The target is a C1q domain-containing protein, with the sequence: CVFCRVVFTATTAESGAIGPFFNTNILFKTAITNVGQAYNPSTGIFTAPVNGIYYFSFFCHSGGSRFVDLKPMKNEEFIVGIYDHATIQDGADNAGNAAFVQLQQGDRVTVRLAANTHVWGYGSVTTFSGFLLS

The starting design is an 80-residue minibinder: GFVQAKIVFEFKSGEKETFWLQIYLEEGEEEEFDVDVEFENGEIVNVKMNVEVKDGKAVATVKTDDPKIAKAVVESVELN

The site comprises a short target strand, A17 to G19, and nearby loops carrying P20 to L27, G63 to S65, and H118, W120 and Y122. The binder's second strand pairs with the target backbone through T18, W20, Q22 and Y24, while its third strand and the following loop reach target P20, F22, W120 and Y122.

All structures and outcomes described here come from model predictions, not experiments. Each variant is compared with the parent sequence, the best design up to that point.

## Variant 1: L21→M, F39→M

Binder L21 grazes target G19 and P20, and binder F39 grazes target A17 and W120. Owing to these substitutions, the predicted complex weakens greatly, and the parent sequence stays. No reliable binding geometry emerges. Such light contacts do not explain the loss, although flexible methionines might support the binder's own strands less well.

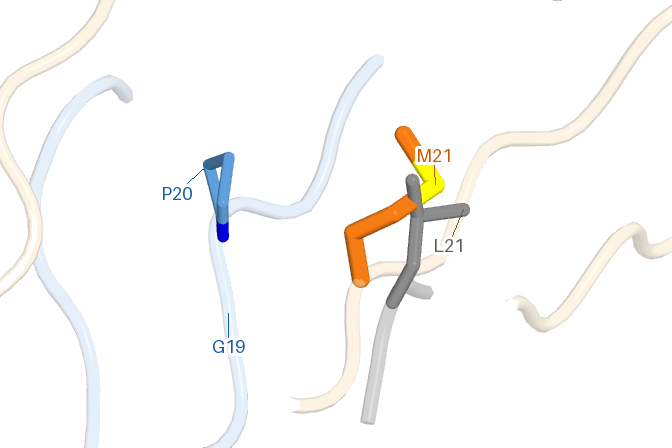
L21→M beside target G19 and P20, with the old side chain gray, the new one orange and target residues blue. In every panel, a dashed line is a polar contact in that particular model; some don't hold up in repeat predictions, and the text doesn't count them.

## Variant 2: F19→L, I23→N

Binder F19 rests on target A17, G19 and P20, and binder I23 on target P20 and F22. The modeled substitutions appear to impair binding and are dropped. L19 keeps only target A17, N23 makes glancing contacts, and binder Q22 and Y24 lose backbone hydrogen bonds. Reduced nonpolar cover probably loosens the strand pairing.

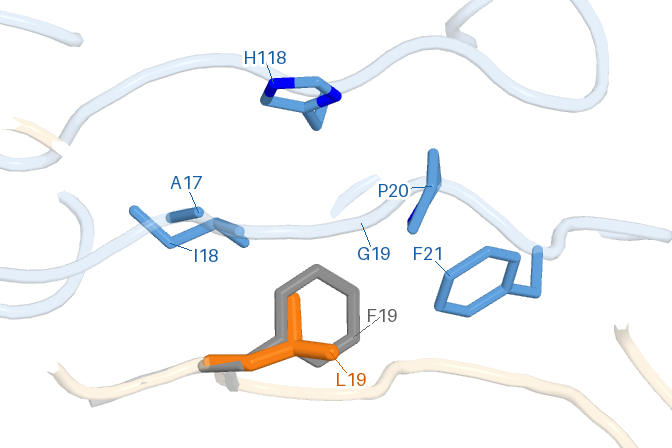
F19→L with target A17 to F21 and H118.

## Variant 3: I23→M, E40→K

Binder I23 covers target P20 and F22. Binder E40 lies against target S15, G16, W120 and Y122, hydrogen bonding to the backbone of G16, G121 and Y122. This variant is predicted to be a stronger binder and becomes the parent sequence.

M23 retains target F22, while K40 lies along target Y122 and hydrogen bonds to it through its own backbone. Binder E17 gains a hydrogen bond to target Y122, and binder V37 meets target H118. Lysine may spare the cost of burying a carboxylate while favoring the nearby E17, but neither substitution can be credited alone.

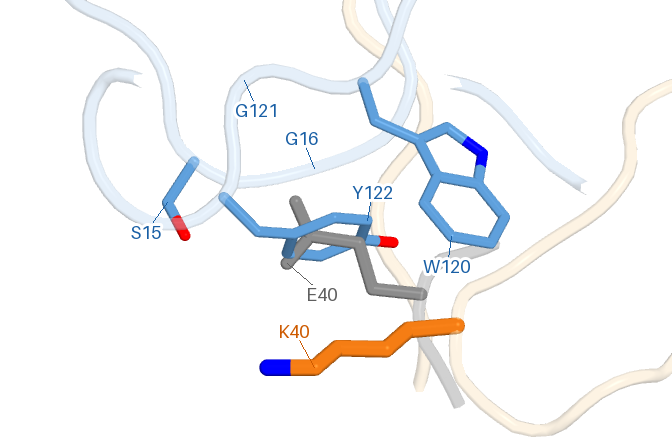
E40→K with target S15, G16 and W120 to Y122.

## Variant 4: Y24→S, K40→V

Binder Y24 makes backbone hydrogen bonds to target F22 and N23, and binder K40 makes one to target Y122. For this variant, predicted affinity falls, so the parent sequence stands. S24 preserves the tyrosine's contacts. V40 touches target W120 and Y122, but both its backbone bond and binder E17's bond to Y122 disappear, suggesting that nonpolar contact cannot replace them.

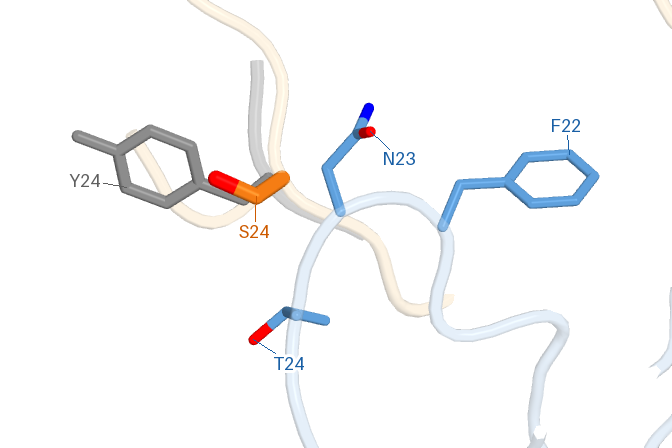
Y24→S with target F22, N23 and T24.

## Variant 5: E38→W, K40→I

Binder E38 touches target G63 and W120 and hydrogen bonds to S65, while binder K40 engages target Y122. In silico, affinity declines, and the variant is discarded. W38 shifts to target G64 and S65, keeping its backbone bonds but losing the side-chain bond. I40, like valine, lacks the backbone bond to target Y122. These lost polar contacts probably outweigh the added nonpolar surface.

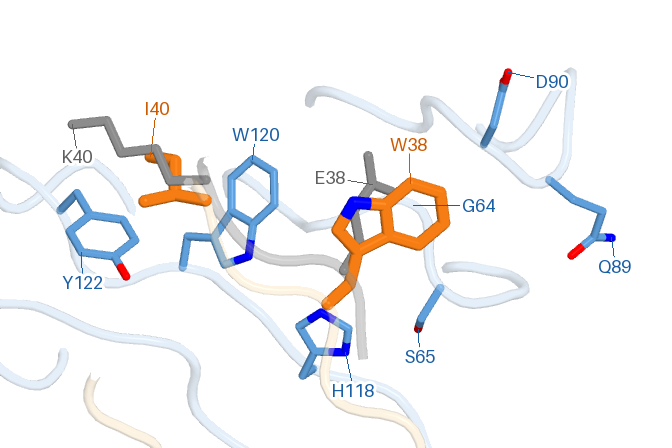
E38→W and K40→I with target G64, S65, Q89, D90, H118, W120 and Y122.

## Variant 6: F33→E, V35→F

Binder F33 covers target P20 and F22, while binder V35 only brushes P20. With these substitutions, the computed complex weakens sharply, and neither is kept. F35 takes over both target rings, but E33 puts a charge against F22, and binder Q22 loses its backbone bond to target G19. Relocating the aromatic group may distort the pairing, and the carboxylate is poorly suited to this nonpolar patch.

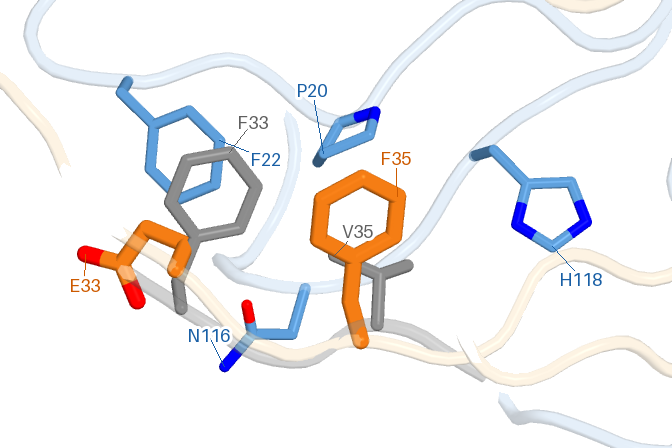
V35→F and F33→E with target P20, F22, N116 and H118.

## Variant 7: F2→R, E17→W

Binder F2 rests on target L27, and binder E17 hydrogen bonds to target Y122. The modeled pair appears to impair binding, leaving the parent sequence in place. R2 scarcely reaches target L27 and T43. W17 meets target A17 and W120 but forfeits the Y122 bond, and binder E38 loses its bond to target S65. Each replacement plausibly mismatches the chemistry of its original partner.

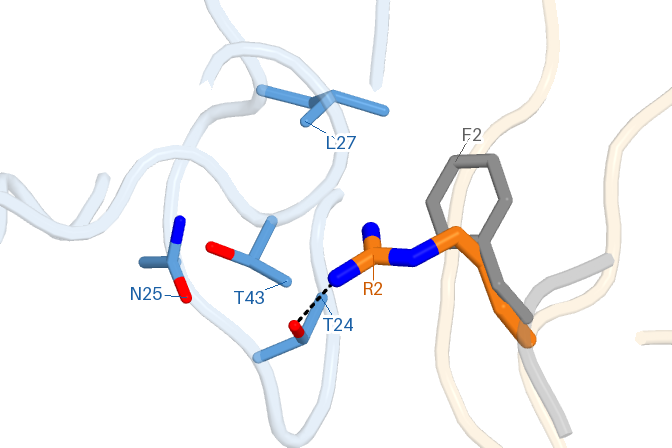
F2→R with target T24, N25, L27 and T43.

## Variant 8: T18→Y, F19→E

Binder T18 pairs with the backbone of target A17, and binder F19 covers target A17 and G19. This variant is predicted to be a far weaker binder and is set aside. The model cannot place it with confidence. Exchanging a strand-favoring threonine and putting a charge on a nonpolar surface could each disrupt the pairing.

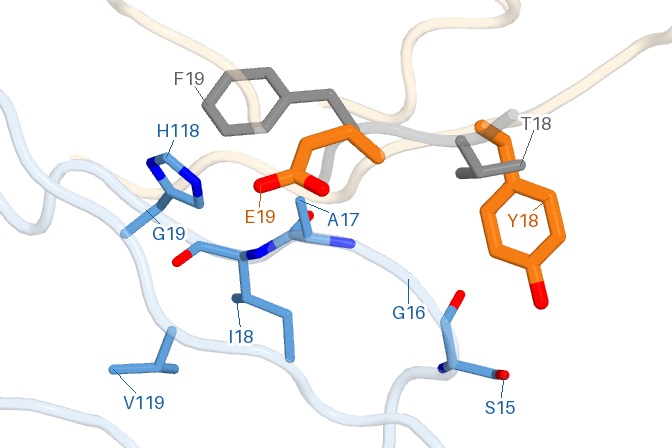
F19→E and T18→Y, laid onto the parent's pose, with target S15 to G19, H118 and V119.

## Variant 9: M23→V, V37→M

Binder M23 contacts target F22, and binder V37 contacts target H118. Predicted affinity falls relative to the parent sequence, which is retained. V23 reaches target P20 and F22, and binder L25 and E31 regain F22, but M37 largely withdraws from target H118. That withdrawal may matter, although the contacts give no clear explanation.

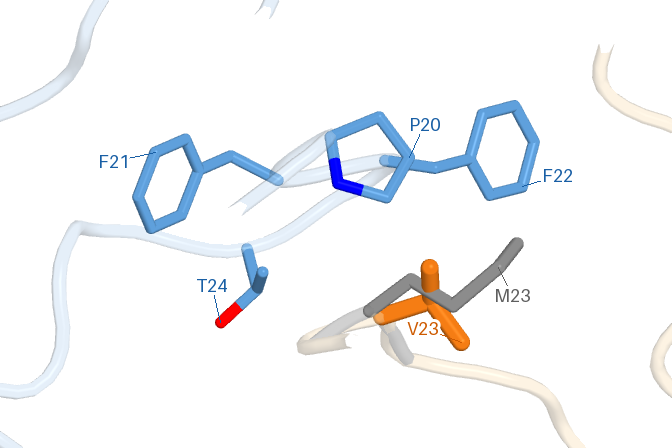
M23→V with target P20, F21, F22 and T24.

## Variant 10: E17→N, F39→W

Binder E17 hydrogen bonds to target Y122, and binder F39 now rests on target A17. In silico, affinity declines, and the substitutions are dropped. N17 merely skims target W120, W39 has no consistent partner, and binder E38 and K40 lose backbone bonds to target W120 and Y122. Asparagine may be too short, and tryptophan too bulky, to preserve this arrangement.

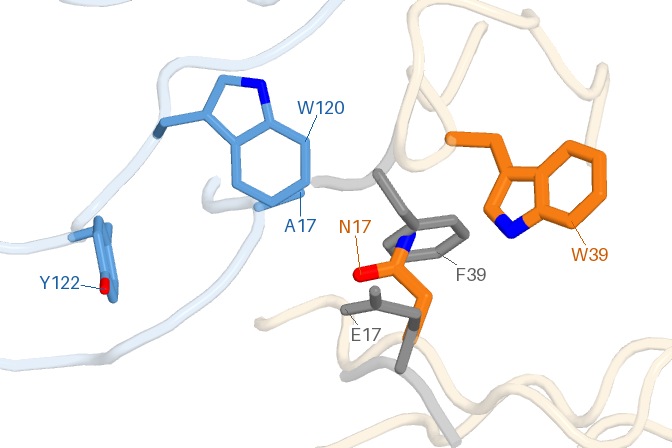
F39→W and E17→N with target A17, W120 and Y122.

## Variant 11: E17→Y, F33→V

Binder E17 bonds to target Y122, while binder F33 spans target P20 and F22. Owing to these substitutions, the predicted complex weakens greatly, and the parent sequence stays. Y17 and V33 only graze target Y122 and P20, respectively, and binder K40 loses its backbone bond. Valine is probably too small to cover the patch, while a third replacement for E17 fails to reproduce its hydrogen bond.

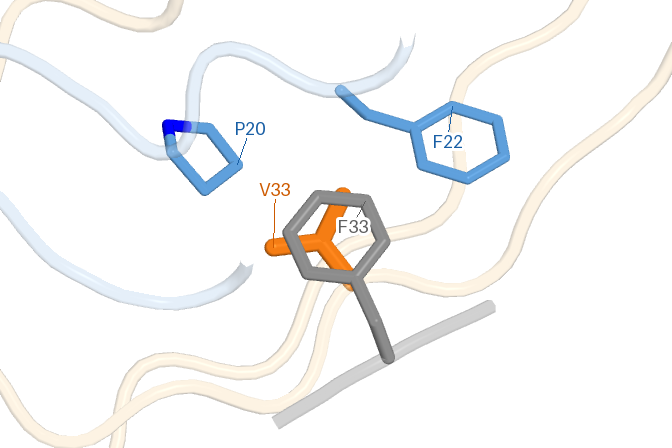
F33→V with target P20 and F22.

## Variant 12: M23→F, K40→L

Binder M23 lies against target F22, and binder K40 against target Y122. The modeled pair appears to impair binding severely and is not kept. No dependable complex is obtained, so contacts offer no explanation. A rigid ring at position 23 might crowd the neighboring side chains, and leucine removes the charge at position 40.

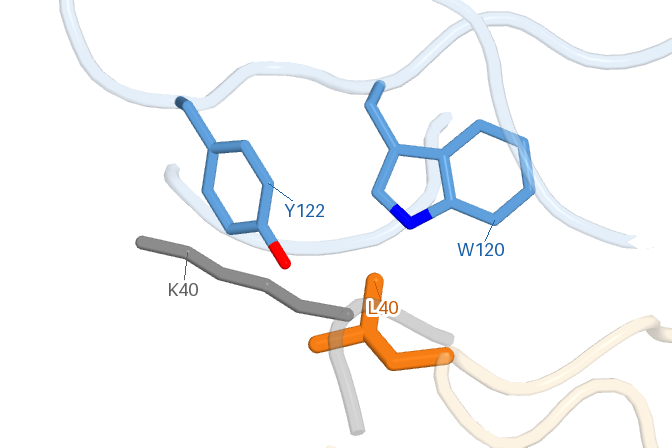
K40→L with target W120 and Y122.

## Variant 13: M23→N, Y24→F

Binder M23 touches target F22, and binder Y24 bonds through its backbone to target F22 and N23. This variant is predicted to be a much weaker binder and is discarded. Both new residues make only marginal contact, and the backbone bonds at position 24 vanish. Asparagine at position 23 accompanied lost pairing in variant 2 as well, making it the likelier cause.

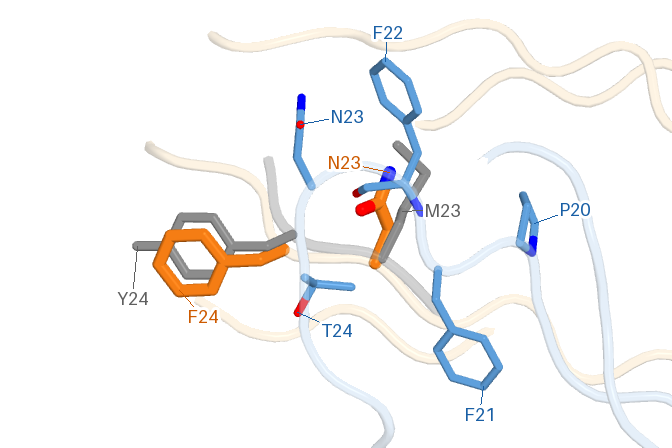
Y24→F and M23→N with target P20 to T24.

## Variant 14: Q4→E, Y24→L

Binder Q4 hydrogen bonds to target K29, and binder Y24 lies along target F22 and N23. For this variant, predicted affinity falls, so the parent sequence stands. L24 preserves the backbone bonds and adds contact with target T24. E4 forms a salt bridge with target K29 but also approaches target E14, whose like charge may cancel the benefit.

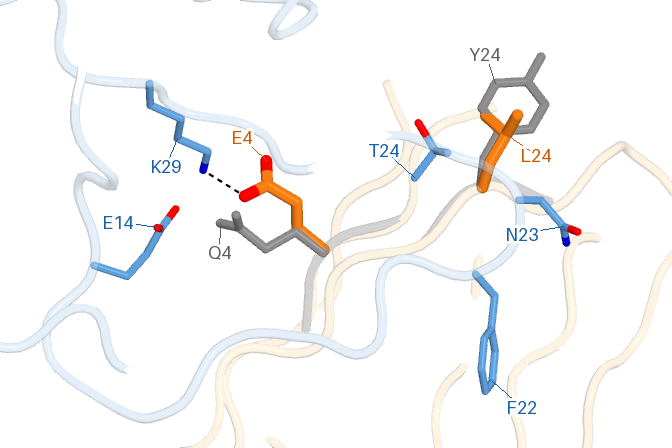
Y24→L and Q4→E with target E14, F22, N23, T24 and K29.

## Variant 15: F19→L, D36→E

Binder F19 covers target A17 and G19, while binder D36 lightly touches target R66 and H118. In silico, affinity declines, and neither substitution is kept. E36 forms a salt bridge with target R66, but L19 again loses target G19. Binder Q22 shifts its backbone bonds from target G19 and F21 to P20 and F22. Both L19 variants disturb this pairing, suggesting that a flat ring over the glycine helps hold the register.

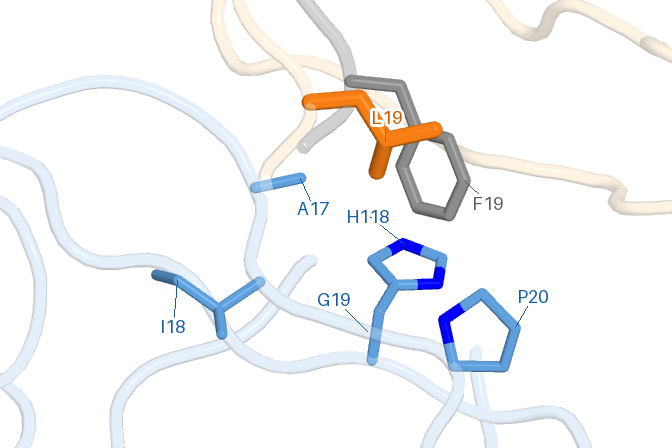
F19→L with target A17 to P20 and H118.

## Variant 16: M23→D, K40→E

Binder M23 contacts target F22, and binder K40 contacts target Y122. With these substitutions, the computed complex weakens, and the parent sequence stays. E40 recovers its original contacts, but binder E17 loses target Y122, perhaps through repulsion between the glutamates. D23 leaves target F22, and binder Q22 and Y24 lose backbone bonds, again suggesting that position 23 needs a nonpolar side chain.

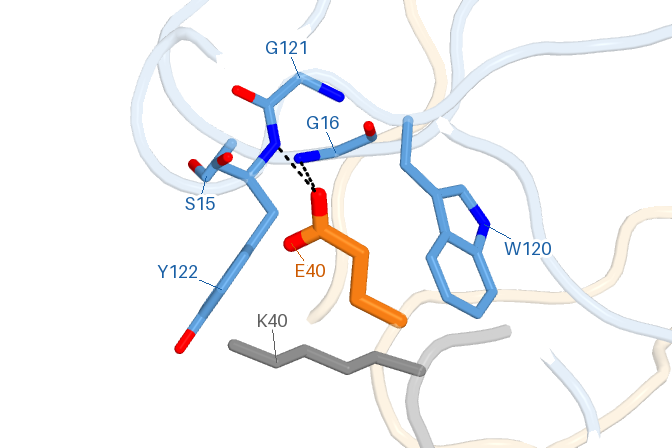
K40→E with target S15, G16 and W120 to Y122.

## Variant 17: F19→Y, V35→T

Binder F19 rests on target A17 and G19, and binder V35 brushes target P20. The modeled pair appears to enhance binding, and this variant becomes the parent sequence.

Y19 keeps the ring contacts and adds a hydrogen bond to the backbone of target G19. T35 hydrogen bonds to target N116, and binder Y24 gains contact with target T24. Each substitution supplies a hydroxyl with little change in shape, probably adding a polar contact without disturbing the fit. Their separate contributions are unknown.

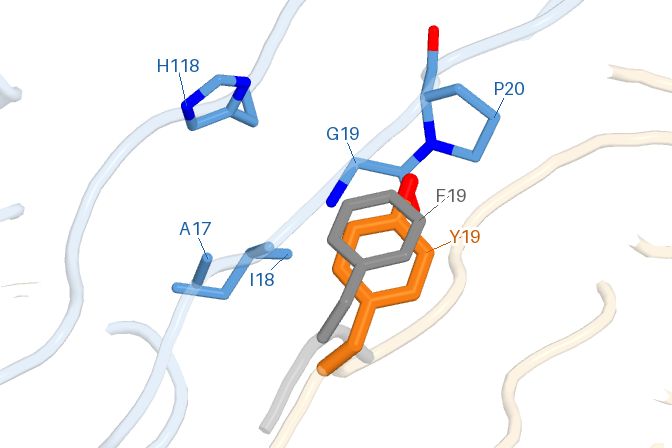
F19→Y with target A17 to P20 and H118.

## Variant 18: W20→M, K40→V

Binder W20 touches target A13 and I18 and hydrogen bonds to the backbone of S15, while binder K40 lies against target W120 and Y122. This variant is predicted to bind more weakly than the new parent sequence and is dropped. M20 retains the strand pairing and target I18 but loses A13 and S15, presumably lacking the indole's breadth and hydrogen bond donor. With V40, the bonds from binder positions 17 and 40 to target Y122 again disappear.

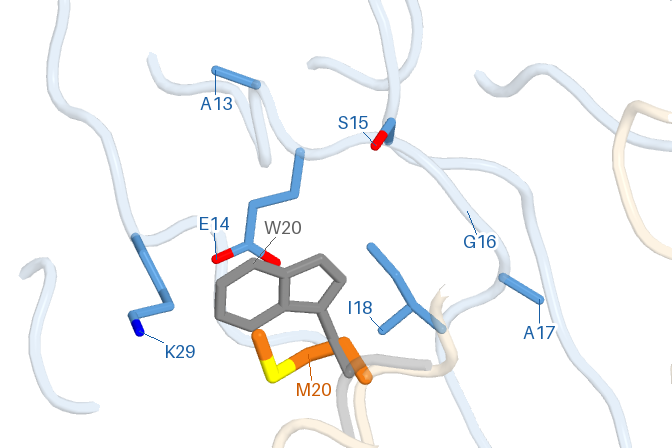
W20→M with target A13 to I18 and K29.

## Variant 19: L21→E, Y24→N

Binder L21 grazes target G19 and P20, and binder Y24 pairs with target F22 while touching N23 and T24. Predicted affinity falls steeply, and the parent sequence is retained. E21 makes only faint contacts, N24 keeps just target T24, and backbone bonds to target G19 and F22 are lost. A charge near the nonpolar patch and an asparagine with low strand propensity may both undermine the pairing.

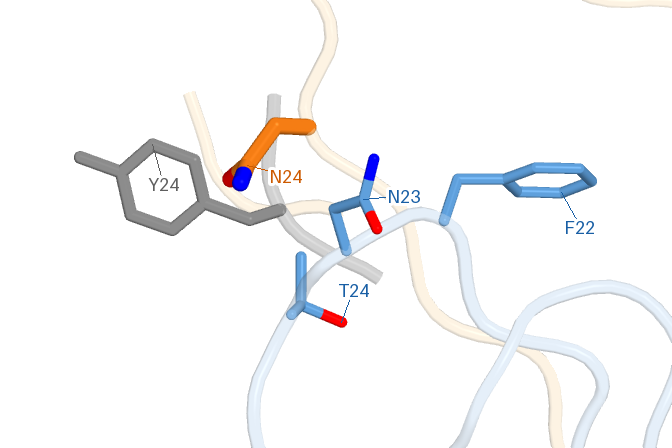
Y24→N with target F22, N23 and T24.

## The final design and what the target favors

The best design is variant 17, which carries F19→Y, I23→M, V35→T and E40→K: GFVQAKIVFEFKSGEKETYWLQMYLEEGEEEEFDTDVEFKNGEIVNVKMNVEVKDGKAVATVKTDDPKIAKAVVESVELN

It is predicted to bind far better than the starting design, with a confidently modeled interface.

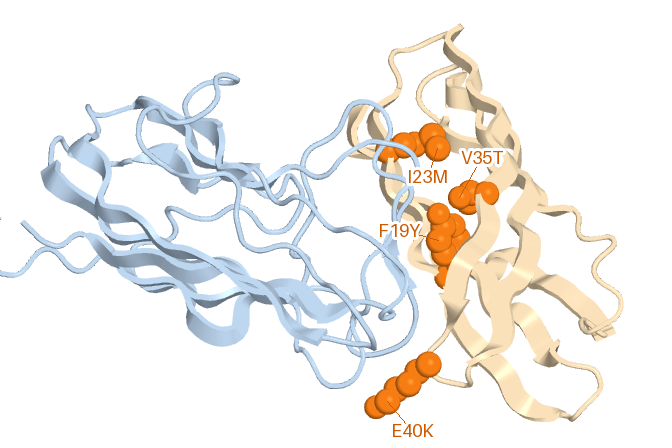
The whole final complex, with the target pale blue, the binder pale orange and the side chains that differ from the start shown as orange spheres.

Because substitutions were made in pairs, individual preferences remain inferences. The predictions favor a binder strand that pairs with target A17, G19, F21 and F22 through positions 18, 20, 22 and 24. Along it, they favor an aromatic ring at 19, with tyrosine able to bond to target G19, tryptophan at 20 against target A13 and I18, and tyrosine at 24. Target P20 and F22 are best covered by nonpolar side chains, here binder M23 and F33, with binder F2 against target L27.

The rest of the site favors specific polar contacts: binder T35 with target N116, the backbone of binder E38 with target W120, and binder E17 and K40 with target Y122. The predictions argue against short polar or acidic residues at 23, shrinking or charging the rings at 19 and 33, aliphatic replacements at 40, and changes to the lightly contacting L21 and F39. New salt bridges bring no net predicted gain in the variants that form them, whereas small additions that preserve the backbone pairing fare best.